Engineer: The target is an SRPBCC family protein from Glutamicibacter: MVDVSTSIVIDRPLSMVAGYTMNPLNAPAWYRNIRSVRRLDQNDFGVGSRTAFEARFLGRDLSYTYEVTSMLEDEELVMATAQSPFPMRTTYRFEAMGPTATRVQSAQ

The starting nanobody, numbered sequentially like the target, is: EVKLVESGGGLVQPGGSLRLSCAASGSISSFLLVGWYRQTPGKQRDLVADILSDGSTDYGDSVKGRFTISRDNTKNTVYLQMNSLKPEDTAVYYCYGEITPEFAYWGQGTQVTVSS

The two are predicted to dock like this:
Amino acid sequence: MVDVSTSIVIDRPLSMVAGYTMNPLNAPAWYRNIRSVRRLDQNDFGVGSRTAFEARFLGRDLSYTYEVTSMLEDEELVMATAQSPFPMRTTYRFEAMGPTATRVQSAQ
Amino acid sequence: EVKLVESGGGLVQPGGSLRLSCAASGSISSFLLVGWYRQTPGKQRDLVADILSDGSTDYGDSVKGRFTISRDNTKNTVYLQMNSLKPEDTAVYYCYGEITPEFAYWGQGTQVTVSS
């Protein structure tokens, strides 16, 4: 398991930042290596929701499915592979730095 | 925060050699792939060489036999040894690393100029 994290402060309120970041359909705008993203279920996004990702990784095309394993409004989103050639996990945590600024920590 | 920093670029005569270094601010062993791309103005970045965590390597066709990529986890660095340099090797060389599809990083680039 690789432990890496990054942190950034965004000059926007907590709910706005968390809402954008927790929506997996925004991932291609956020990450250069993710080419497309598609929800696999038709219900509200939450724990157990699955999303299919297509990306470029390790010099080749990679298709994988993430499943939400934890979701706490404006606090945390954890997704882990449900179907993939190898296991991966992504954790987002959000912290208000004031009424108009938010820290986003992303970790694997 | 993870950063990749290149060094070792410069001006060299045709037939000469340079060694580029890419140092990580985090642990280079966290990267499943680290490599080098190069770019001339107005063109896309082209693969030069990469090395996976298992030691396997890949090279662009134009550099095979002349360039060697290596990884030294104890020094937290990936090296590109460039031998028999040609004017067409002139470019900005970028270190690139992948941990997951979401955690991929580019360095700022280092200029290599091969000219008499």

Analyst: All structures and outcomes here are computed predictions, not measurements.

Engineer: Round 1 makes the binder replacements S30I and A104T. Ser30 in CDR1 grazes target Val2 and Val4, and Ala104 in CDR3 grazes target Asn33. Would the pair favor binding?

Analyst: Yes, predicted binding improves, and this becomes the baseline. Ile30 rests against target Val2, while Thr104 still only brushes Asn33. The added hydrophobic contact may explain the gain, though neither replacement is tested alone.

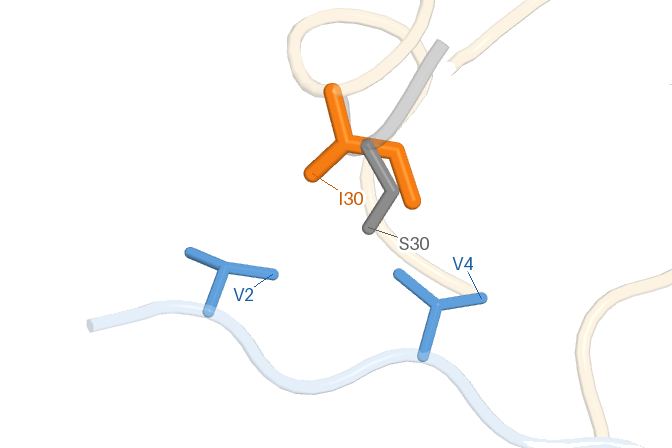
S30I beside target Val2 and Val4, with the old side chain gray, the new one orange and target residues blue. These views use one predicted model apiece and draw its polar contacts as dashes; a bond that most other predictions lack is treated as absent in the text.

Engineer: Round 2 is T100R in CDR3, where threonine touches and hydrogen-bonds to target Gln108. Is it likely to be harmful?

Analyst: Yes, it is predicted to be very harmful, and no reliable bound arrangement emerges. With these neighboring binder residues, the long, charged arginine may be hard to accommodate.

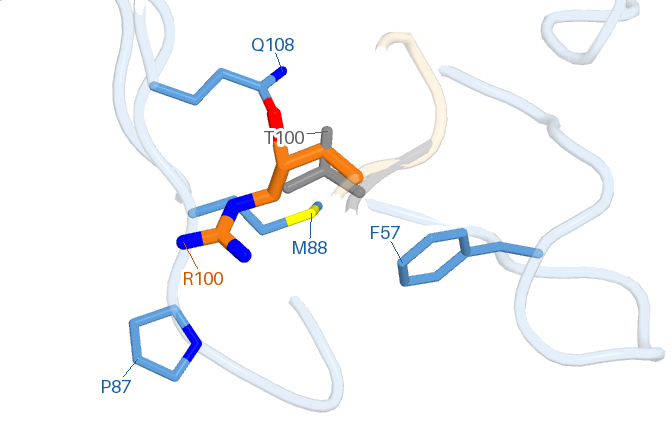
T100R with target Phe57, Met88 and Gln108.

Engineer: Round 3 combines E98I and F103Q in CDR3. Glu98 contacts target Phe57 and hydrogen-bonds to Asn33 and the Leu58 backbone. Phe103 lies across target Val4 to Thr6 and Ser106 to Gln108. Is the association less stable?

Analyst: Yes, much less stable in the prediction, with no dependable placement. Isoleucine cannot make glutamate's side-chain hydrogen bonds, a plausible cost, but Gln103 may contribute too.

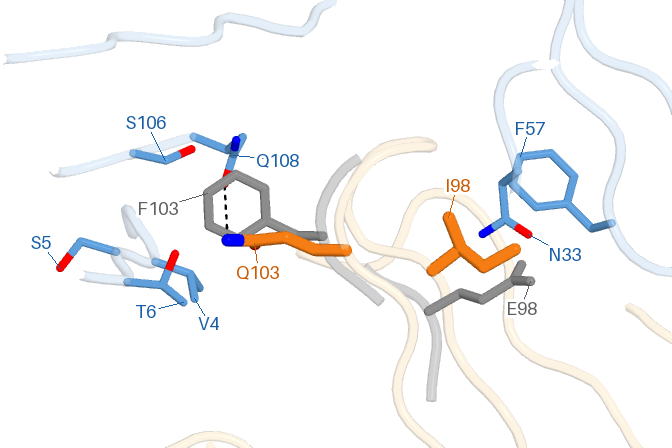
E98I and F103Q with target Val4, Asn33, Phe57 and Gln108.

Engineer: Round 4 tries L33G and Y105N. Leu33 in CDR1 meets target Leu58, and Tyr105 in CDR3 skims target Val4. True or false: this binds less well than the baseline.

Analyst: True, predicted binding is far poorer, and the binder's position is uncertain. Glycine removes a hydrophobic side chain and loosens the backbone, which may matter more than losing the marginal tyrosine contact.

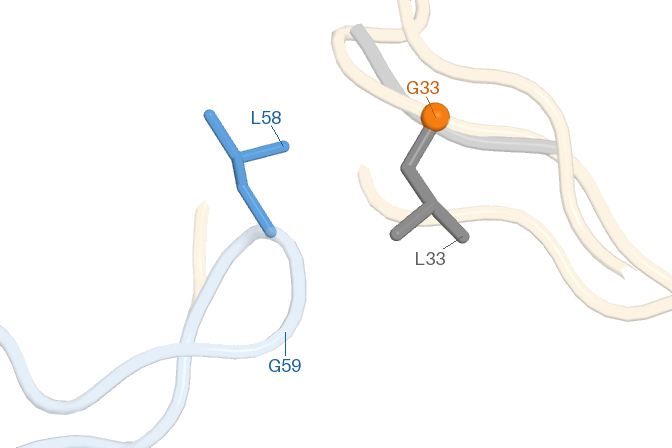
L33G laid onto the baseline pose, near target Leu58 and Gly59.

Engineer: Round 5 pairs L32S with L33G. Both CDR1 leucines touch target Leu58, and Leu32 also reaches target Phe57. Does this weaken or strengthen the association?

Analyst: It greatly weakens the modelled association, leaving no trustworthy pose. Serine and glycine are probably too small to cover that hydrophobic patch.

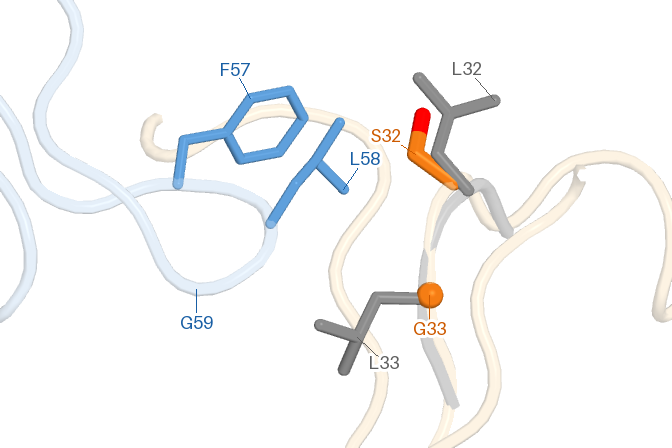
L32S and L33G laid onto the baseline pose, near target Phe57 and Leu58.

Engineer: Round 6 changes the same leucines over target Phe57 and Leu58, using L32Q and L33I. Would that favor binding?

Analyst: No, it is predicted to disfavor binding strongly, and the contacts are unresolved. Glutamine is polar and isoleucine branches nearer the backbone, so polarity, shape or both could be responsible.

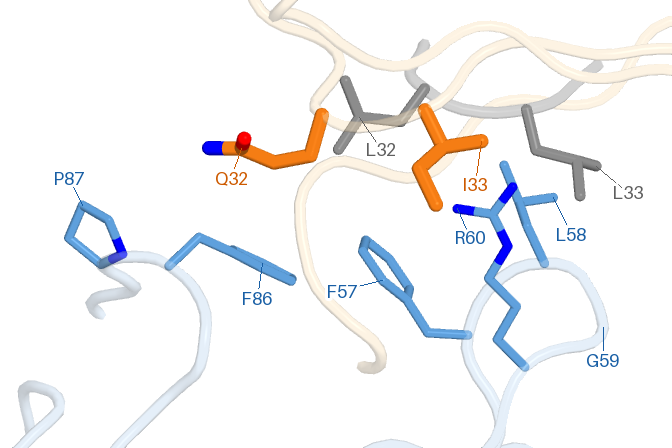
L32Q and L33I with target Phe57, Leu58 and Phe86.

Engineer: Round 7 is F103A, removing the CDR3 ring that spans target Val4 to Thr6 and Ser106 to Gln108. Is that likely to be harmful?

Analyst: No, it is predicted to be beneficial and joins the baseline. Ala103 touches only target Gln108, and binder Thr100 stops packing against that residue but keeps its hydrogen bond. These reduced contacts do not explain the gain. Perhaps the ring constrains how the loop settles.

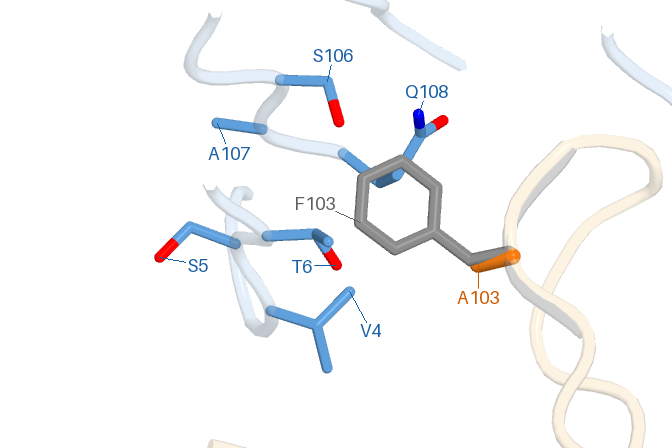
F103A with target Val4 to Thr6 and Ser106 to Gln108.

Engineer: Round 8 brings L32W and E102F. Leu32 sits against target Phe57 and Leu58. Glu102 in CDR3 touches target Tyr31, Ile34 and Thr90, hydrogen-bonding to the last. Does the association become less stable?

Analyst: Yes, computed stability falls sharply, without a credible pose. Either aromatic ring might crowd its site, and phenylalanine cannot supply the hydrogen bond.

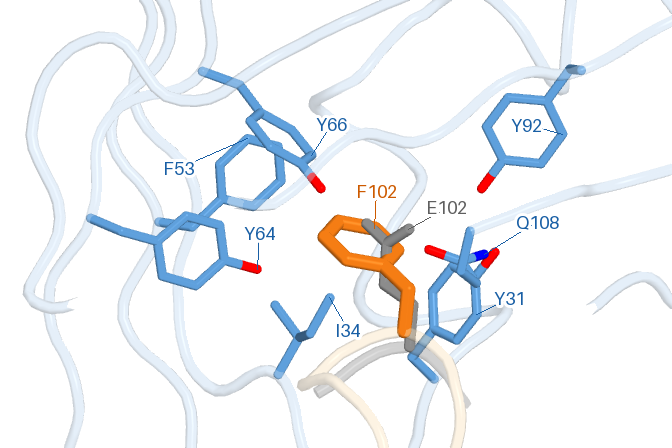
E102F with target Tyr31, Ile34, Tyr64 and Tyr92.

Engineer: Round 9 makes P101T and T104I in CDR3. Pro101 nestles among target Ala55, Phe57, Tyr64 and Met88, while Thr104 brushes target Asn33. True or false: binding falls below the baseline.

Analyst: True, predicted binding is worse. Thr101 keeps target Phe57 and Met88 and gains hydrogen bonds to Asn33 and Gln108, but loses Ala55 and Tyr64. Ile104 packs against target Asn33, while other packing disappears, including binder Leu52 against target Leu58. The new bonds may not repay the lost packing and proline's rigidity.

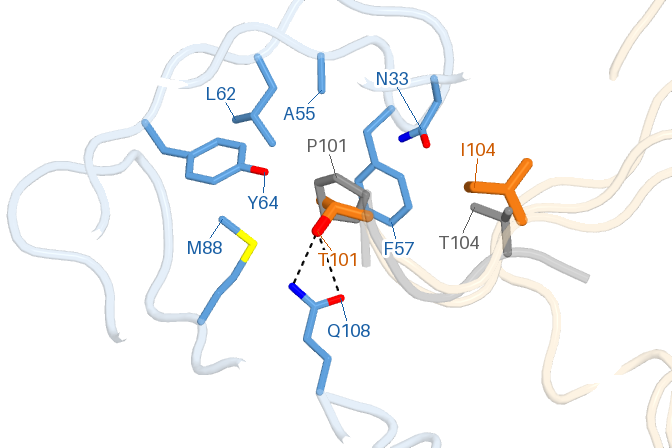
P101T and T104I with target Asn33, Phe57, Met88 and Gln108.

Engineer: Round 10 combines T100R and E102R. Thr100 hydrogen-bonds to target Gln108, and Glu102 contacts target Tyr31, Ile34 and Thr90. Weaker or stronger?

Analyst: Stronger in the prediction, so both enter the baseline. Arg100 touches target Met1 and Gln108 and hydrogen-bonds to the Val2 backbone. Arg102 lies against target Tyr31, Phe53, Tyr66 and Gln108, hydrogen-bonding to Tyr64 and Tyr92. That aromatic pocket plausibly suits arginine's flat, positive end.

The gain comes although binder Tyr96 and Glu98 lose their bonds to target Asn33, and framework Arg45 approaches the like-charged target Arg32. Since T100R alone fared badly, its fit probably depends on Arg102, Ala103 or both.

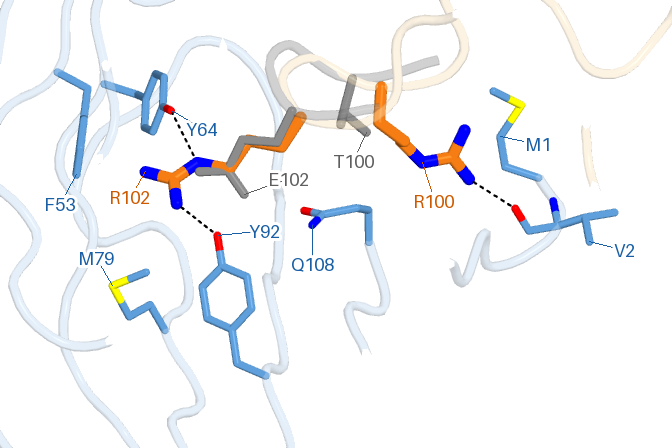
T100R and E102R with target Met1, Val2, Phe53, Tyr64 and Tyr92.

Engineer: Round 11 is I99N, at a CDR3 residue resting on target Val4. Would it favor binding?

Analyst: No, predicted binding drops steeply, with no reliable pose. Asparagine is similar in size but polar, suggesting that this position needs hydrophobic contact.

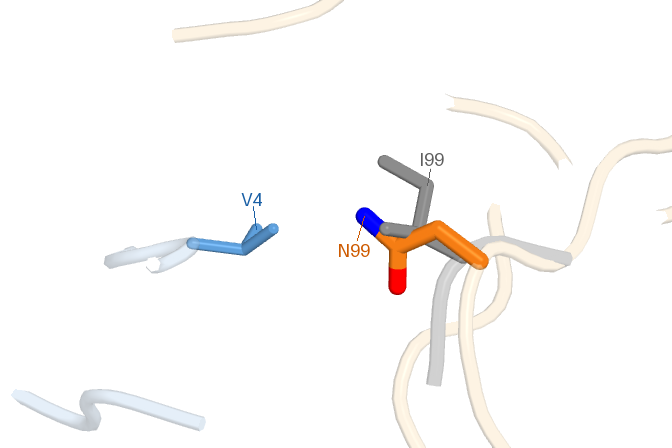
I99N laid onto the baseline pose, beside target Val4.

Engineer: Round 12 tries E98T and R102K. Glu98 touches target Phe57 and bonds to the Leu58 backbone, while Arg102 occupies the target's aromatic pocket. Is harm likely?

Analyst: Yes, severe harm is predicted, and the placement is uncertain. Threonine may not reach the backbone, while lysine keeps the charge but lacks arginine's flat hydrogen-bonding group. Their effects cannot be separated.

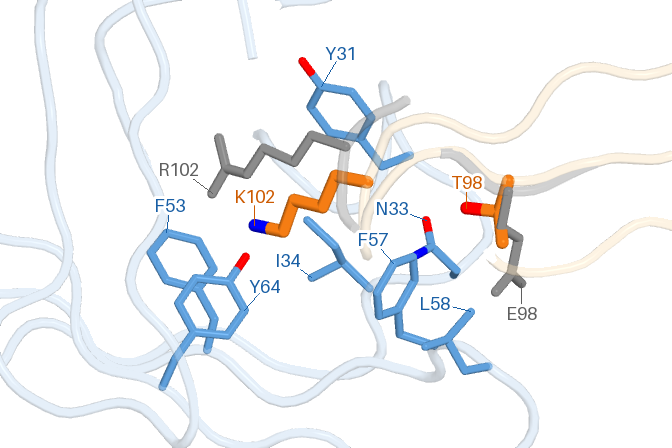
E98T and R102K laid onto the baseline pose, with target Tyr31, Phe57, Leu58 and Tyr64.

Engineer: Round 13 makes I99T and R102P, changing the binder's contacts with target Val4 and the aromatic pocket, respectively. Is the association less stable?

Analyst: Yes, far less stable as modelled, with no convincing pose. Threonine offers less hydrophobic surface, and proline probably leaves the pocket unfilled while restricting the loop.

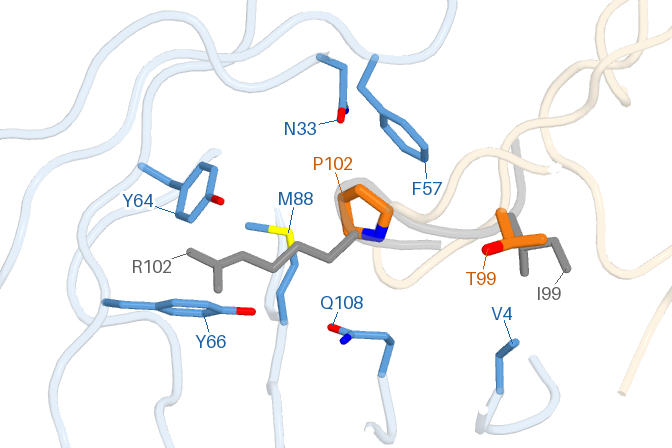
I99T and R102P laid onto the baseline pose, with target Val4, Tyr64 and Tyr66.

Engineer: Round 14 pairs L32I with R100Q. Leu32 covers target Phe57 and Leu58, and Arg100 meets target Met1, Val2 and Gln108. True or false: this binds less well.

Analyst: True, predicted binding is much worse. Ile32 keeps target Leu58 but loses Phe57, whereas Gln100 retains arginine's contacts, including the backbone bond. That points tentatively to leucine's shape, though losing the charge could also matter.

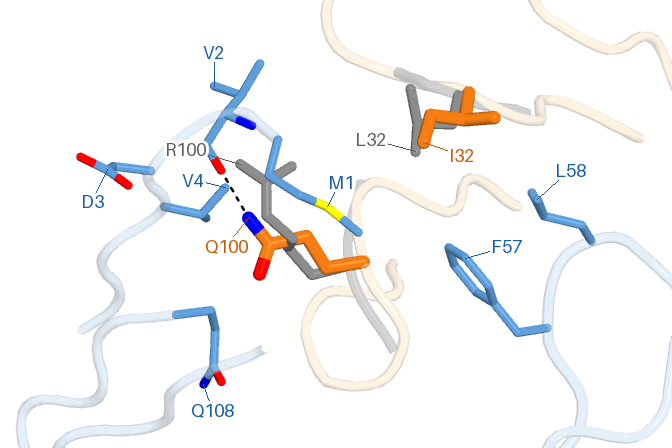
L32I and R100Q with target Met1, Val2, Phe57, Leu58 and Gln108.

Engineer: Round 15 is P101E. Pro101 now contacts target Phe57, Leu62, Phe86 and Met88, and its backbone bonds to target Asn33. Does this weaken or strengthen the association?

Analyst: It weakens the predicted association greatly, and no pose is dependable. Putting a charge among hydrophobic residues is probably costly, as is losing proline's rigidity.

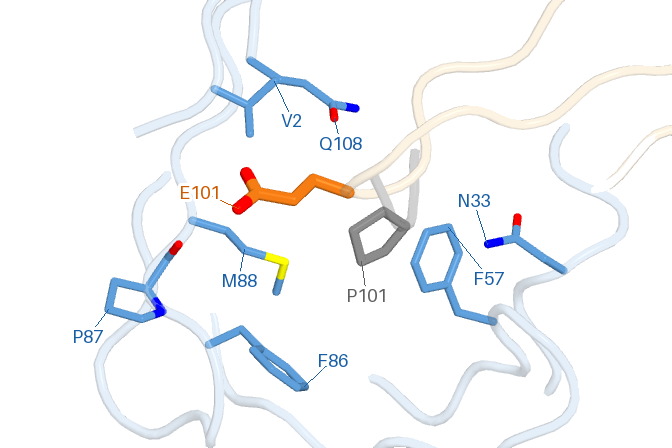
P101E with target Asn33, Phe57, Phe86 and Met88.

Engineer: Round 16 makes L33K and R100P. Leu33 touches target Leu58, while Arg100 contacts target Met1 and Gln108 and bonds to the Val2 backbone. Would these favor binding?

Analyst: No, they are expected to disfavor it heavily, with the contacts unresolved. Lysine brings charge to a hydrophobic contact, and proline cannot donate that hydrogen bond. Either could account for the loss.

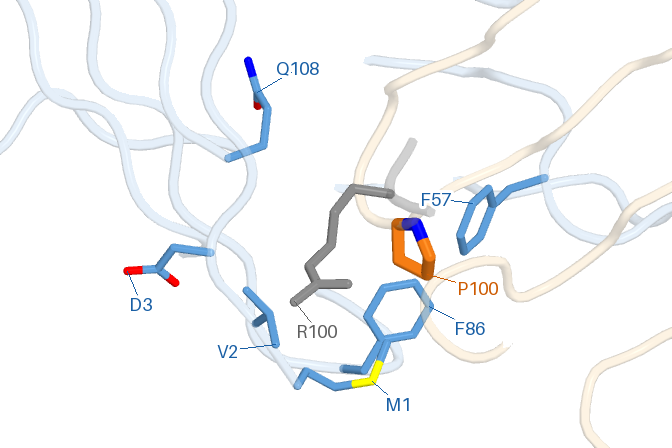
R100P laid onto the baseline pose, with target Met1, Val2 and Gln108.

Engineer: Which design is best overall?

Analyst: The round 10 design, carrying S30I, T100R, E102R, F103A and A104T. It is predicted to bind far better than the start, with a confidently modelled interface: EVKLVESGGGLVQPGGSLRLSCAASGSISIFLLVGWYRQTPGKQRDLVADILSDGSTDYGDSVKGRFTISRDNTKNTVYLQMNSLKPEDTAVYYCYGEIRPRATYWGQGTQVTVSS

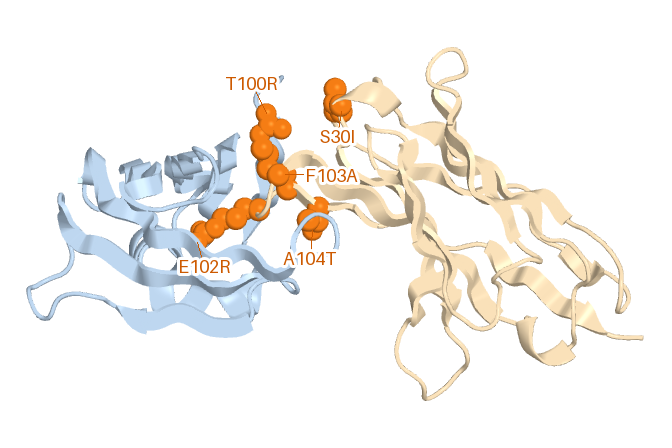
The final complex, with the target pale blue, the binder pale orange and side chains that differ from the start as orange spheres.

Engineer: What does this target want from a binder?

Analyst: The predictions favor hydrophobic side chains of particular shapes: binder Leu32 and Leu33 over the target's Phe57 and Leu58 patch, Ile99 against target Val4, and Pro101 beside target Phe57 and Met88. They also favor binder Glu98 reaching the target's Leu58 backbone, Arg102 in the aromatic pocket together with Arg100 at the target's N-terminus, and a small alanine at binder position 103.

They disfavor polar replacements at the hydrophobic contacts and Arg100 without its accompanying changes. Even conservative swaps such as L32I and R102K deserve caution, although each appears only alongside another replacement.